# A helical minibinder against ribosomal protein L23

A methionine stood at the very tip of the target, bacterial 50S ribosomal protein L23, its flexible, sulfur-containing side chain heading a short run of hydrophobic residues. An 88-residue helical minibinder was modelled against this segment and the surface around it.

Target sequence: MILLKPIITEKSHQATSRGVFTFAVLPLASKSQIRQEVETLFKVNVLKITTRRAHLTPKKTGSRRLEGTAKVGKYARVQLKAGQTISLFDLKEKA

Starting binder: SEEEVRMWLNYEERSADEIFAQYRRKLREARRSGSEEAIRDAKEYYRDLLEIAAENIRDLKPLFSERFRRRAERLIRKIERYIRVIDQ

In silico complex, binder last:
Amino acid sequence: MILLKPIITEKSHQATSRGVFTFAVLPLASKSQIRQEVETLFKVNVLKITTRRAHLTPKKTGSRRLEGTAKVGKYARVQLKAGQTISLFDLKEKA
Amino acid sequence: SEEEVRMWLNYEERSADEIFAQYRRKLREARRSGSEEAIRDAKEYYRDLLEIAAENIRDLKPLFSERFRRRAERLIRKIERYIRVIDQ
């Protein structure tokens, strides 16, 4: 499991107009792994990937040390080829 | 789109199944080593990954149609069953 979830916020949604789609990913995921998973899953072409550290919702479980691994996540900004989109980022269900 | 929600849920389910399969392999290795710490570490590590997976589905579930919301709930319960097996 490389892709944890799409990040759907006002900021990340605005970035989709520039062809940039943001995902939470496993901290140890490489850019190559992220590219392959996104291209395979959504059938798109990835031009560029930028990653940064992210805070996952921490959960105390009693595991030995997750603070440095699973609880500190990574965001990947994935730029697609012009004209391609991932419509999962357009999920807007008014509650 | 509903197709992309289905594709994402399919991906998450395959990922949860793979996490649990990895747990089973790691647990066997830990038991062969005779190390109780290795057994405990394997249980805690894979349990936490499954909890993260379930939480991520819960975060997106309110955005889904009723059909996919129900599927997400079933997948969360499947992941919770995996967690209960680990906790044994």
């Amino acid at each position: 499991m490389i892709l944890l979830k799409p990040i759907i916020t006002e900021k990340s949604h605005q970035a989709t107009s520039r062809g940039v789609f943001t995902f939470a990913v496993l901290p140890l995921a490489s850019k190559s792994q992220i590219r392959q998973e996104v291209e395979t899953l959504f059938k798109v072409n990835v031009l560029k990937i930028t990653t940064r550290r992210a805070h996952l919702t921490p959960k105390k479980t009693g595991s030995r040390r997750l603070e440095g691994t699973a609880k500190v996540g990574k965001y990947a900004r994935v730029q697609l080829k012009a004209g391609q989109t991932i419509s999962l980022f357009d999920l807007k269900e008014k509650a | 789109s509903e197709e992309e929600v289905r594709m994402w849920l399919n991906y998450e389910e395959r990922s949860a199944d793979e996490i649990f399969a990895q747990y089973r392999r790691k647990l066997r290795e830990a038991r062969r080593s005779g190390s109780e710490e290795a057994i405990r570490d394997a249980k805690e590590y894979y349990r936490d990954l499954l909890e993260i997976a379930a939480e991520n589905i819960r975060d997106l579930k309110p955005l889904f149609s009723e059909r996919f919301r129900r599927r997400a709930e079933r997948l969360i319960r499947k992941i919770e069953r995996y967690i209960r097996v680990i906790d044994q």

Structures and outcomes alike came from computation, not from an assay. Each candidate was made by substituting binder residues in the running best, which was initially the starting design.

## The surface around the target's N-terminal segment

The first candidate combined N56M and L60I on binder helix 2, where N56 lay against target K5 and L60 against target P6. The predicted verdict was neutral. In a shifted pose, M56 added target L4, I60 added target L91, and binder W8 reached target L3, L4 and L41. More contact did not make a better design, and neither substitution was kept.

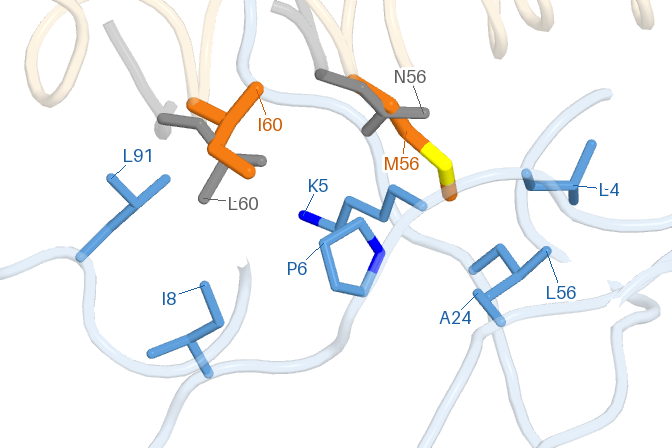
N56M and L60I near target L4, K5, P6 and L91, with old side chains gray, new ones orange and target residues blue. In every panel, a dashed line is a polar contact in that particular model; the text counts only contacts that most of the models share.

M7K and F64E put charges where helix 1's M7 had met target L41 and the loop residue F64 had met target L91. With these substitutions, affinity was expected to decrease. No reliable pose emerged. Charged groups are poor partners for leucines, so either change could have been responsible.

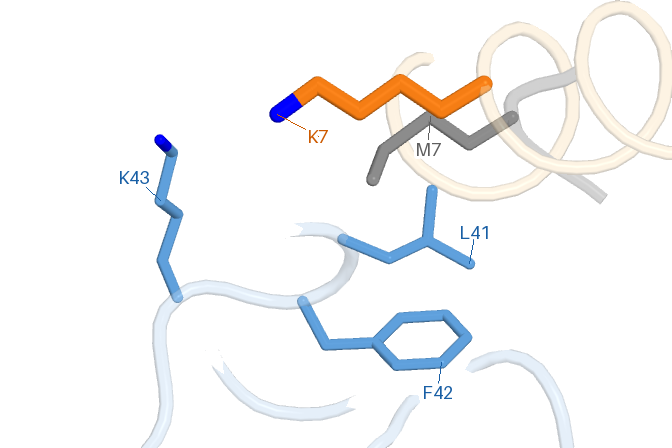
M7K beside target L41, F42 and K43.

Y11F came with R25E, both on helix 1. Y11 had hydrogen-bonded to target E37 and the backbone of target I2 and L3 while resting on target L3 and L41; R25 had no lasting contact. Compared with the running best, the pair was predicted to reduce affinity. The binder's placement became uncertain, plausibly because phenylalanine lacks the hydrogen-bonding hydroxyl, though R25E may have contributed.

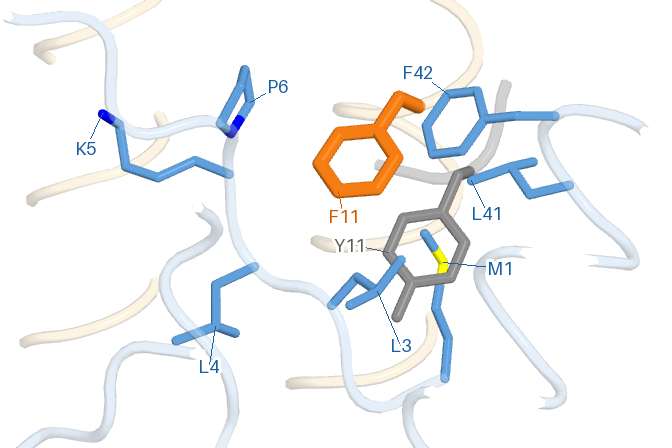
Y11F among target M1, L3, L4 and L41.

Y11K replaced the same tyrosine, while N56Q altered the neighbor of target K5. The computed affinity trailed that of the running best by a wide margin, and no dependable complex formed. Lysine might in principle pair with target E37, but it probably could not replace a ring that both packed and held a hydroxyl in position. The share due to N56Q was unknown.

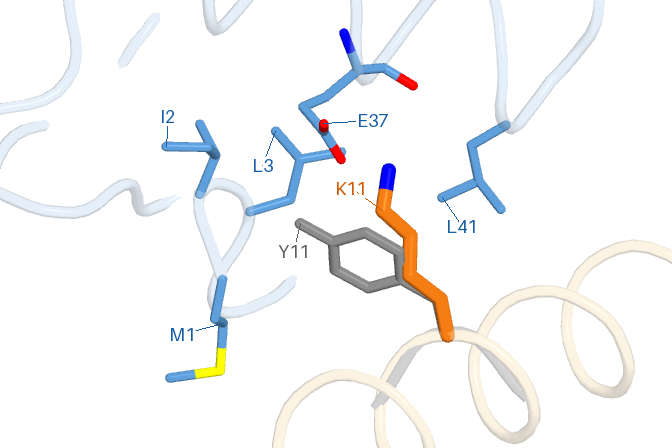
Y11K, laid onto the earlier design's pose, near target I2, L3, E37 and L41.

W8Y and S15V changed helix 1, where W8 had rested on target P6 and L88, and S15 on target M1. The modelled verdict was a large loss, with no settled pose. Tyrosine's smaller, more polar ring may have covered the hydrophobic patch poorly, and the branched valine may have suited the helix poorly.

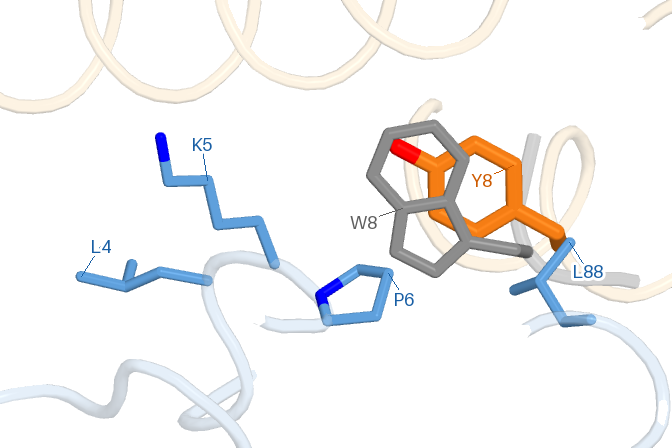
W8Y beside target L4, K5, P6 and L88.

On helix 2, Y45V removed a ring that grazed target L66, and L60M replaced a leucine lying on target P6. In this event, affinity was expected to stay put. The pose shifted, V45 had no persistent partner, and M60 touched target P6 and I8. Position 60 apparently tolerated other aliphatic side chains of similar size.

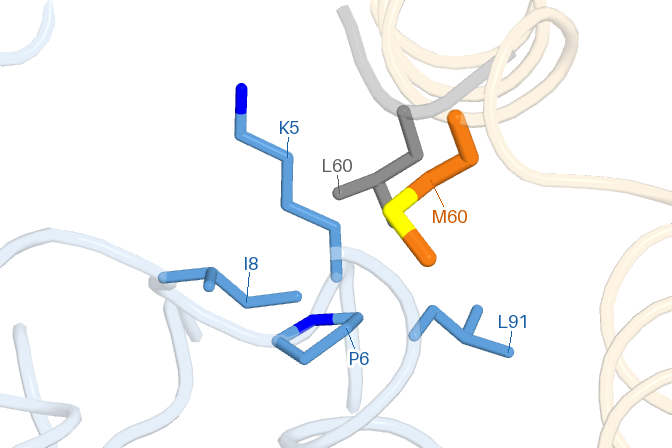
L60M near target K5, P6, I8 and L91.

S15G stripped away the side chain touching target M1, and R69D reversed a helix 3 charge with no regular target contact. Relative to the running best, they were predicted to preserve affinity. As the pose moved, G15 only brushed target M1 and binder Y11 picked up that contact, suggesting that the serine had contributed little.

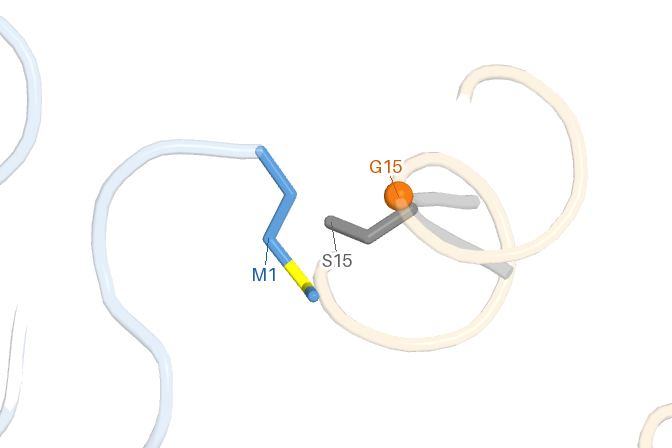
S15G beside target M1.

## Helices 1 and 2 along the target's loops

E44Y and N56E altered helix 2 residues that had touched target S63 and K5, respectively. Their predicted affinity fell far short of the running best, still the starting design. No trustworthy pose remained. A glutamate near a lysine might have seemed attractive, and the earlier contacts did not explain the loss.

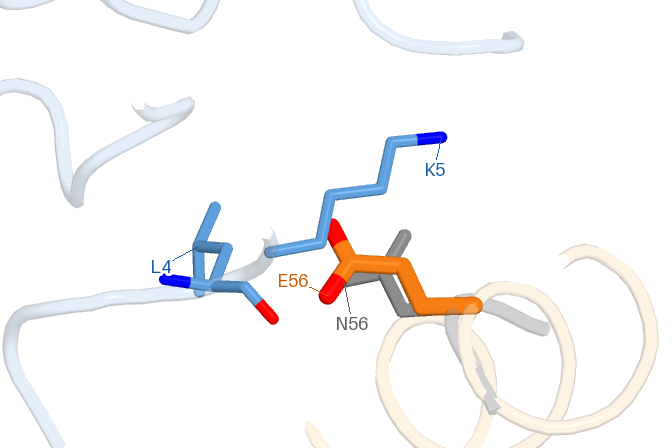
N56E, laid onto the earlier design's pose, near target L4 and K5.

I19Q replaced a helix 1 residue lying on target M1, and D41E lengthened a helix 2 side chain that had no stable partner. The computed verdict was a large gain, and both were carried into the new running best. Q19 merely grazed target L4, and binder E41 still made no regular contact. The pose shifted, however: binder W8 gained target L3, L4 and L41, while binder L60 left target P6. This reseating may have helped, but W8 had gained the same partners in the first candidate without benefit, so those contacts alone were no explanation.

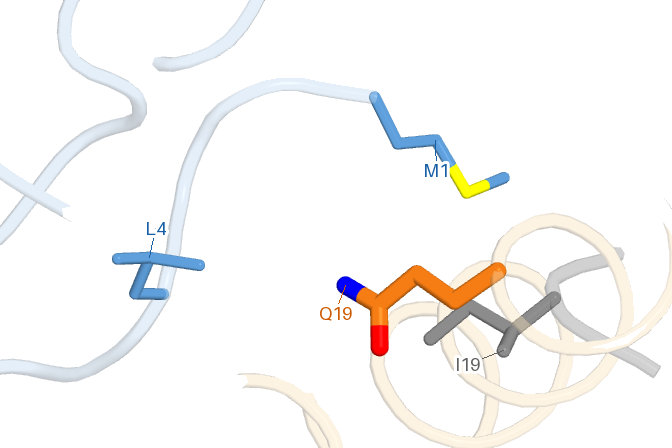
I19Q near target M1 and L4.

M7Y enlarged the residue on target L41, and E55H replaced a helix 2 glutamate that now lay against target K59 and hydrogen-bonded to its backbone. With both in place, affinity was expected to drop sharply. Y7 scarcely reached target L41, and H55 held no contact. In the altered pose, binder E51 and I52 lost target P58 and binder W8 lost target F42. New contacts with target L4, K5 and P6 apparently could not make up for these losses.

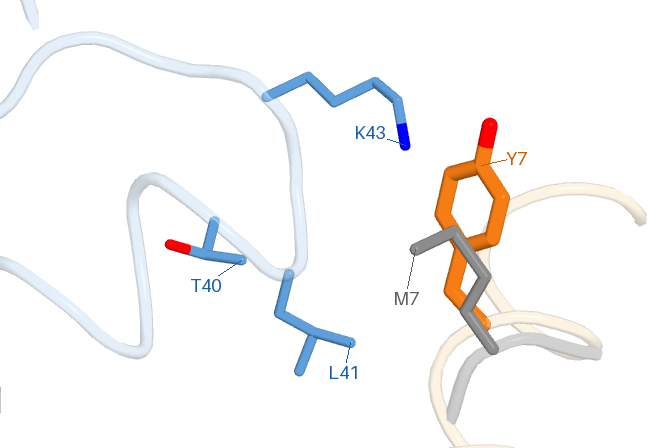
M7Y beside target T40, L41 and K43.

S15F and L63F introduced rings where S15 had touched target M1 and helix 2's L63 had touched target L91 and K92. Compared with the running best, they were predicted to enhance affinity, and both were kept. F15 spanned target M1, L4 and L26, while F63 added target A95. Binder E18 also engaged target M1, with a hydrogen bond to its backbone, and binder I52 reached target L4. Broader hydrophobic coverage was the likely cause, though neither ring could be credited alone.

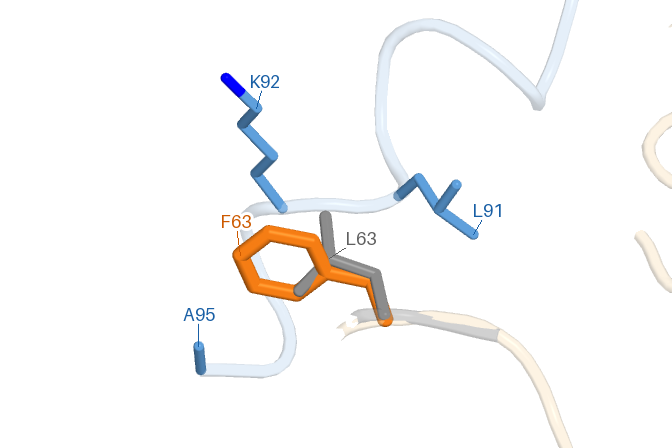
L63F against target L91, K92 and A95.

## The middle of the interface

W8M and I52Q came next. By now W8 sat among target L3, L4, K5, P6, L41 and L88, and helix 2's I52 among target L4, K5, L56, T57 and P58. The modelled affinity lagged far behind that of the running best, and the binder could not be placed reliably. Methionine probably lacked the breadth of tryptophan, while glutamine brought a polar group into a largely nonpolar contact.

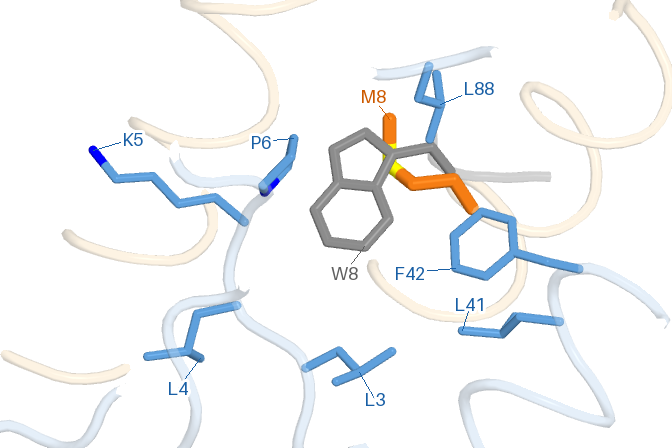
W8M among target L3, L4, P6, L41 and L88.

E12D shortened a helix 1 residue that skimmed target L3 and L4, and R40M changed a helix 2 residue with no consistent contact. The predicted verdict was neutral. D12 skimmed only target L4 and M40 found no partner, as suited positions with little apparent role in recognition.

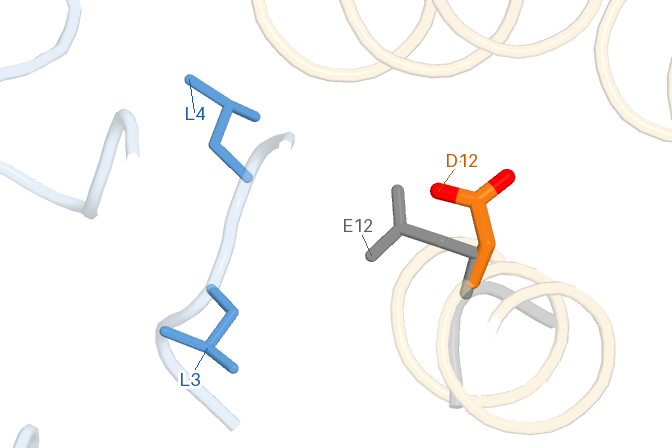
E12D near target L3 and L4.

W8I removed the tryptophan from its leucine-rich surroundings, and L60F enlarged a residue touching target L91. Given these changes, affinity was expected to fall steeply. No credible pose was found. Every replacement of W8 had accompanied a large loss, which suggested a need for its broad ring, although each had come with a second substitution.

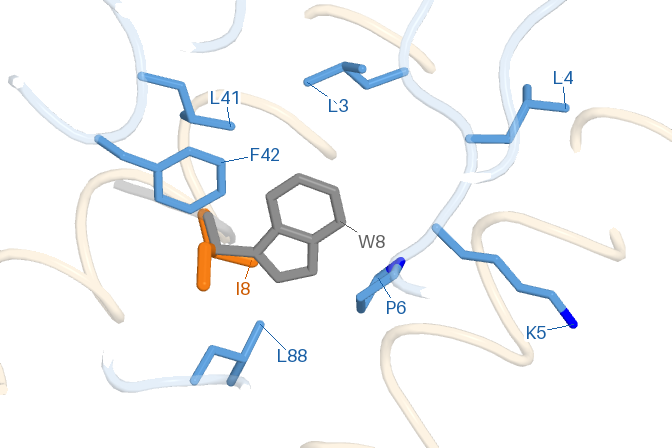
W8I among target L3, P6, L41, F42 and L88.

E4K was paired with L60V, again at the contact with target L91. On helix 1, E4 had lain against target F42, I86 and S87, hydrogen-bonding to the S87 side chain and the backbone of target S87 and L88. Against the running best, the pair was predicted to reduce affinity greatly. The pose was unresolved. Lysine cannot accept hydrogen bonds as a carboxylate does, which made E4K the likelier cause without clearing the smaller valine.

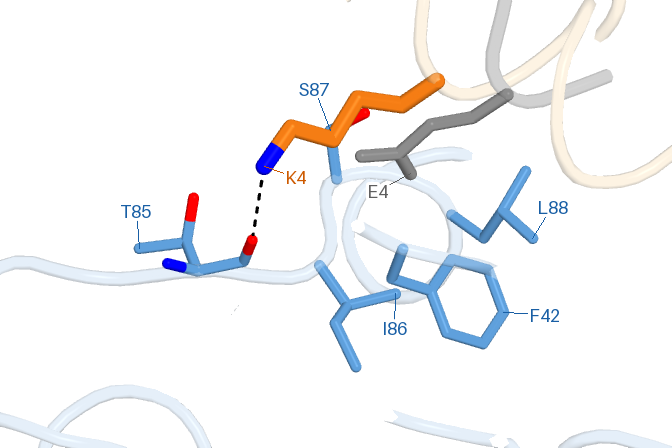
E4K beside target F42, I86, S87 and L88.

## The binder's aromatic contacts

Y11F removed the hydroxyl directed at target E37 and the nearby backbone, while F15L removed the ring on target M1, L4 and L26. The expected affinity trailed far behind the running best, with no well-defined complex. Y11F had now accompanied losses in different pairings, strengthening the case for the hydroxyl; reduced coverage at position 15 may have added to the cost.

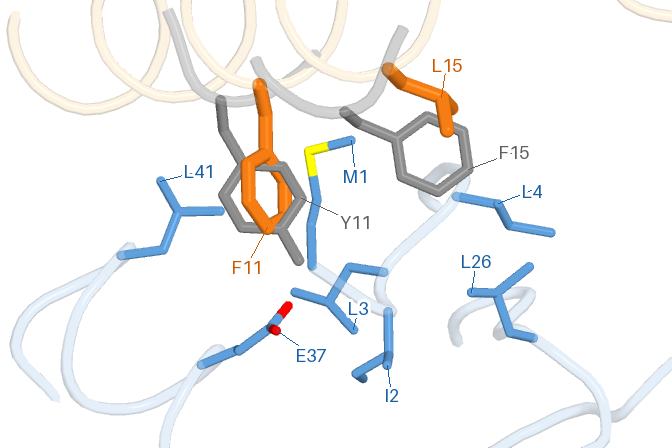
Y11F and F15L near target M1, L3, L4, L26, E37 and L41.

Y45F and E51I altered helix 2, where Y45 lay on target P27 and V72, and E51 on target P58 and K60. The computed verdict was neutral. F45 kept both partners, implying that this hydroxyl was dispensable. I51 retained only target P58, and binder L60 lost target L91, at no evident net cost.

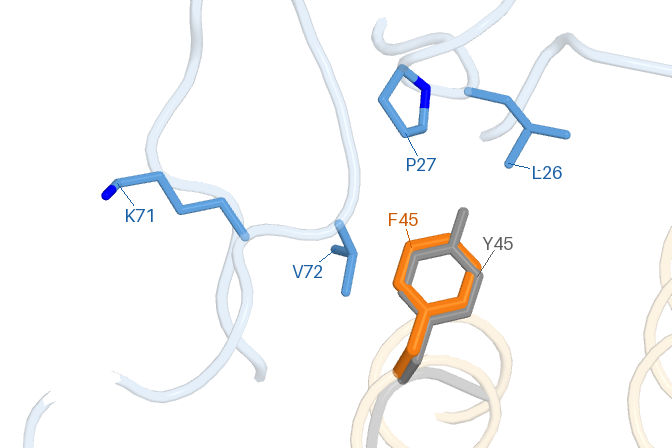
Y45F beside target L26, P27, K71 and V72.

E3Q neutralized a helix 1 residue without a regular partner, and F64Y added a hydroxyl to the ring on target L91. With these substitutions, affinity was expected to hold level. Q3 stayed unengaged and Y64 still met target L91, presumably because the ring was preserved.

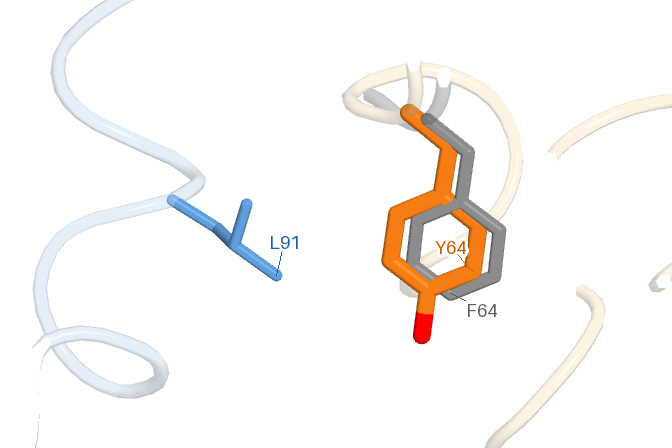
F64Y beside target L91.

F15Y added a hydroxyl to the ring on target M1, L4 and L26, and F63Q replaced the ring on target L91, K92 and A95. Compared with the running best, they were predicted to weaken affinity severely. No convincing pose remained. Both made hydrophobic contacts more polar, and either could have driven the loss.

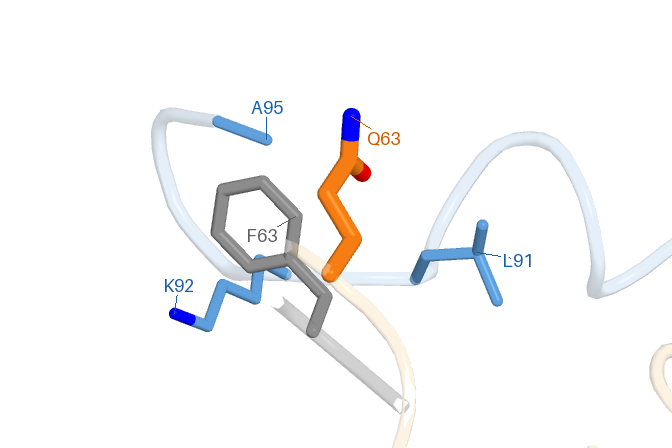
F63Q near target L91, K92 and A95.

## The interface as a whole

The best design carried S15F, I19Q, D41E and L63F, and was predicted to bind far better than the start.

Final binder: SEEEVRMWLNYEERFADEQFAQYRRKLREARRSGSEEAIREAKEYYRDLLEIAAENIRDLKPFFSERFRRRAERLIRKIERYIRVIDQ

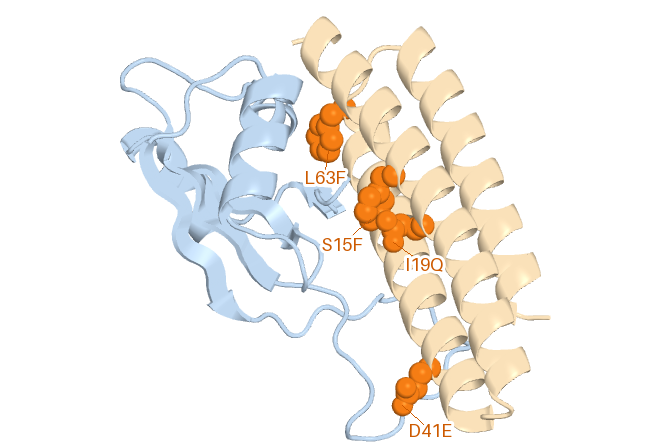
The final complex, with the target pale blue, the binder pale orange and the side chains changed by S15F, I19Q, D41E and L63F as orange spheres.

The predictions favored a binder anchored through helix 1, with a carboxylate at position 4 for target S87 and L88, a tryptophan at 8 for target P6 and the surrounding leucines, and a tyrosine at 11 for target E37 and the N-terminal backbone. Around these they favored hydrophobic cover: methionine at 7 on target L41, phenylalanine at 15 on target M1, L4 and L26, and phenylalanine at 63 with an aromatic neighbor at 64 on target L91. Binder I52 and E55 held the target loop around P58 and K59, while binder Q19 and E41 were favored together for reasons the contacts left unclear.

Binder positions 3, 12, 40, 45 and 51 tolerated the changes tried. The predictions argued against reversing the charge at 4, shrinking W8, removing the hydroxyl of Y11, or putting charged or amide side chains into the hydrophobic contacts at 7, 52, 63 and 64. Because the substitutions came in pairs, each preference for a single position remained an inference.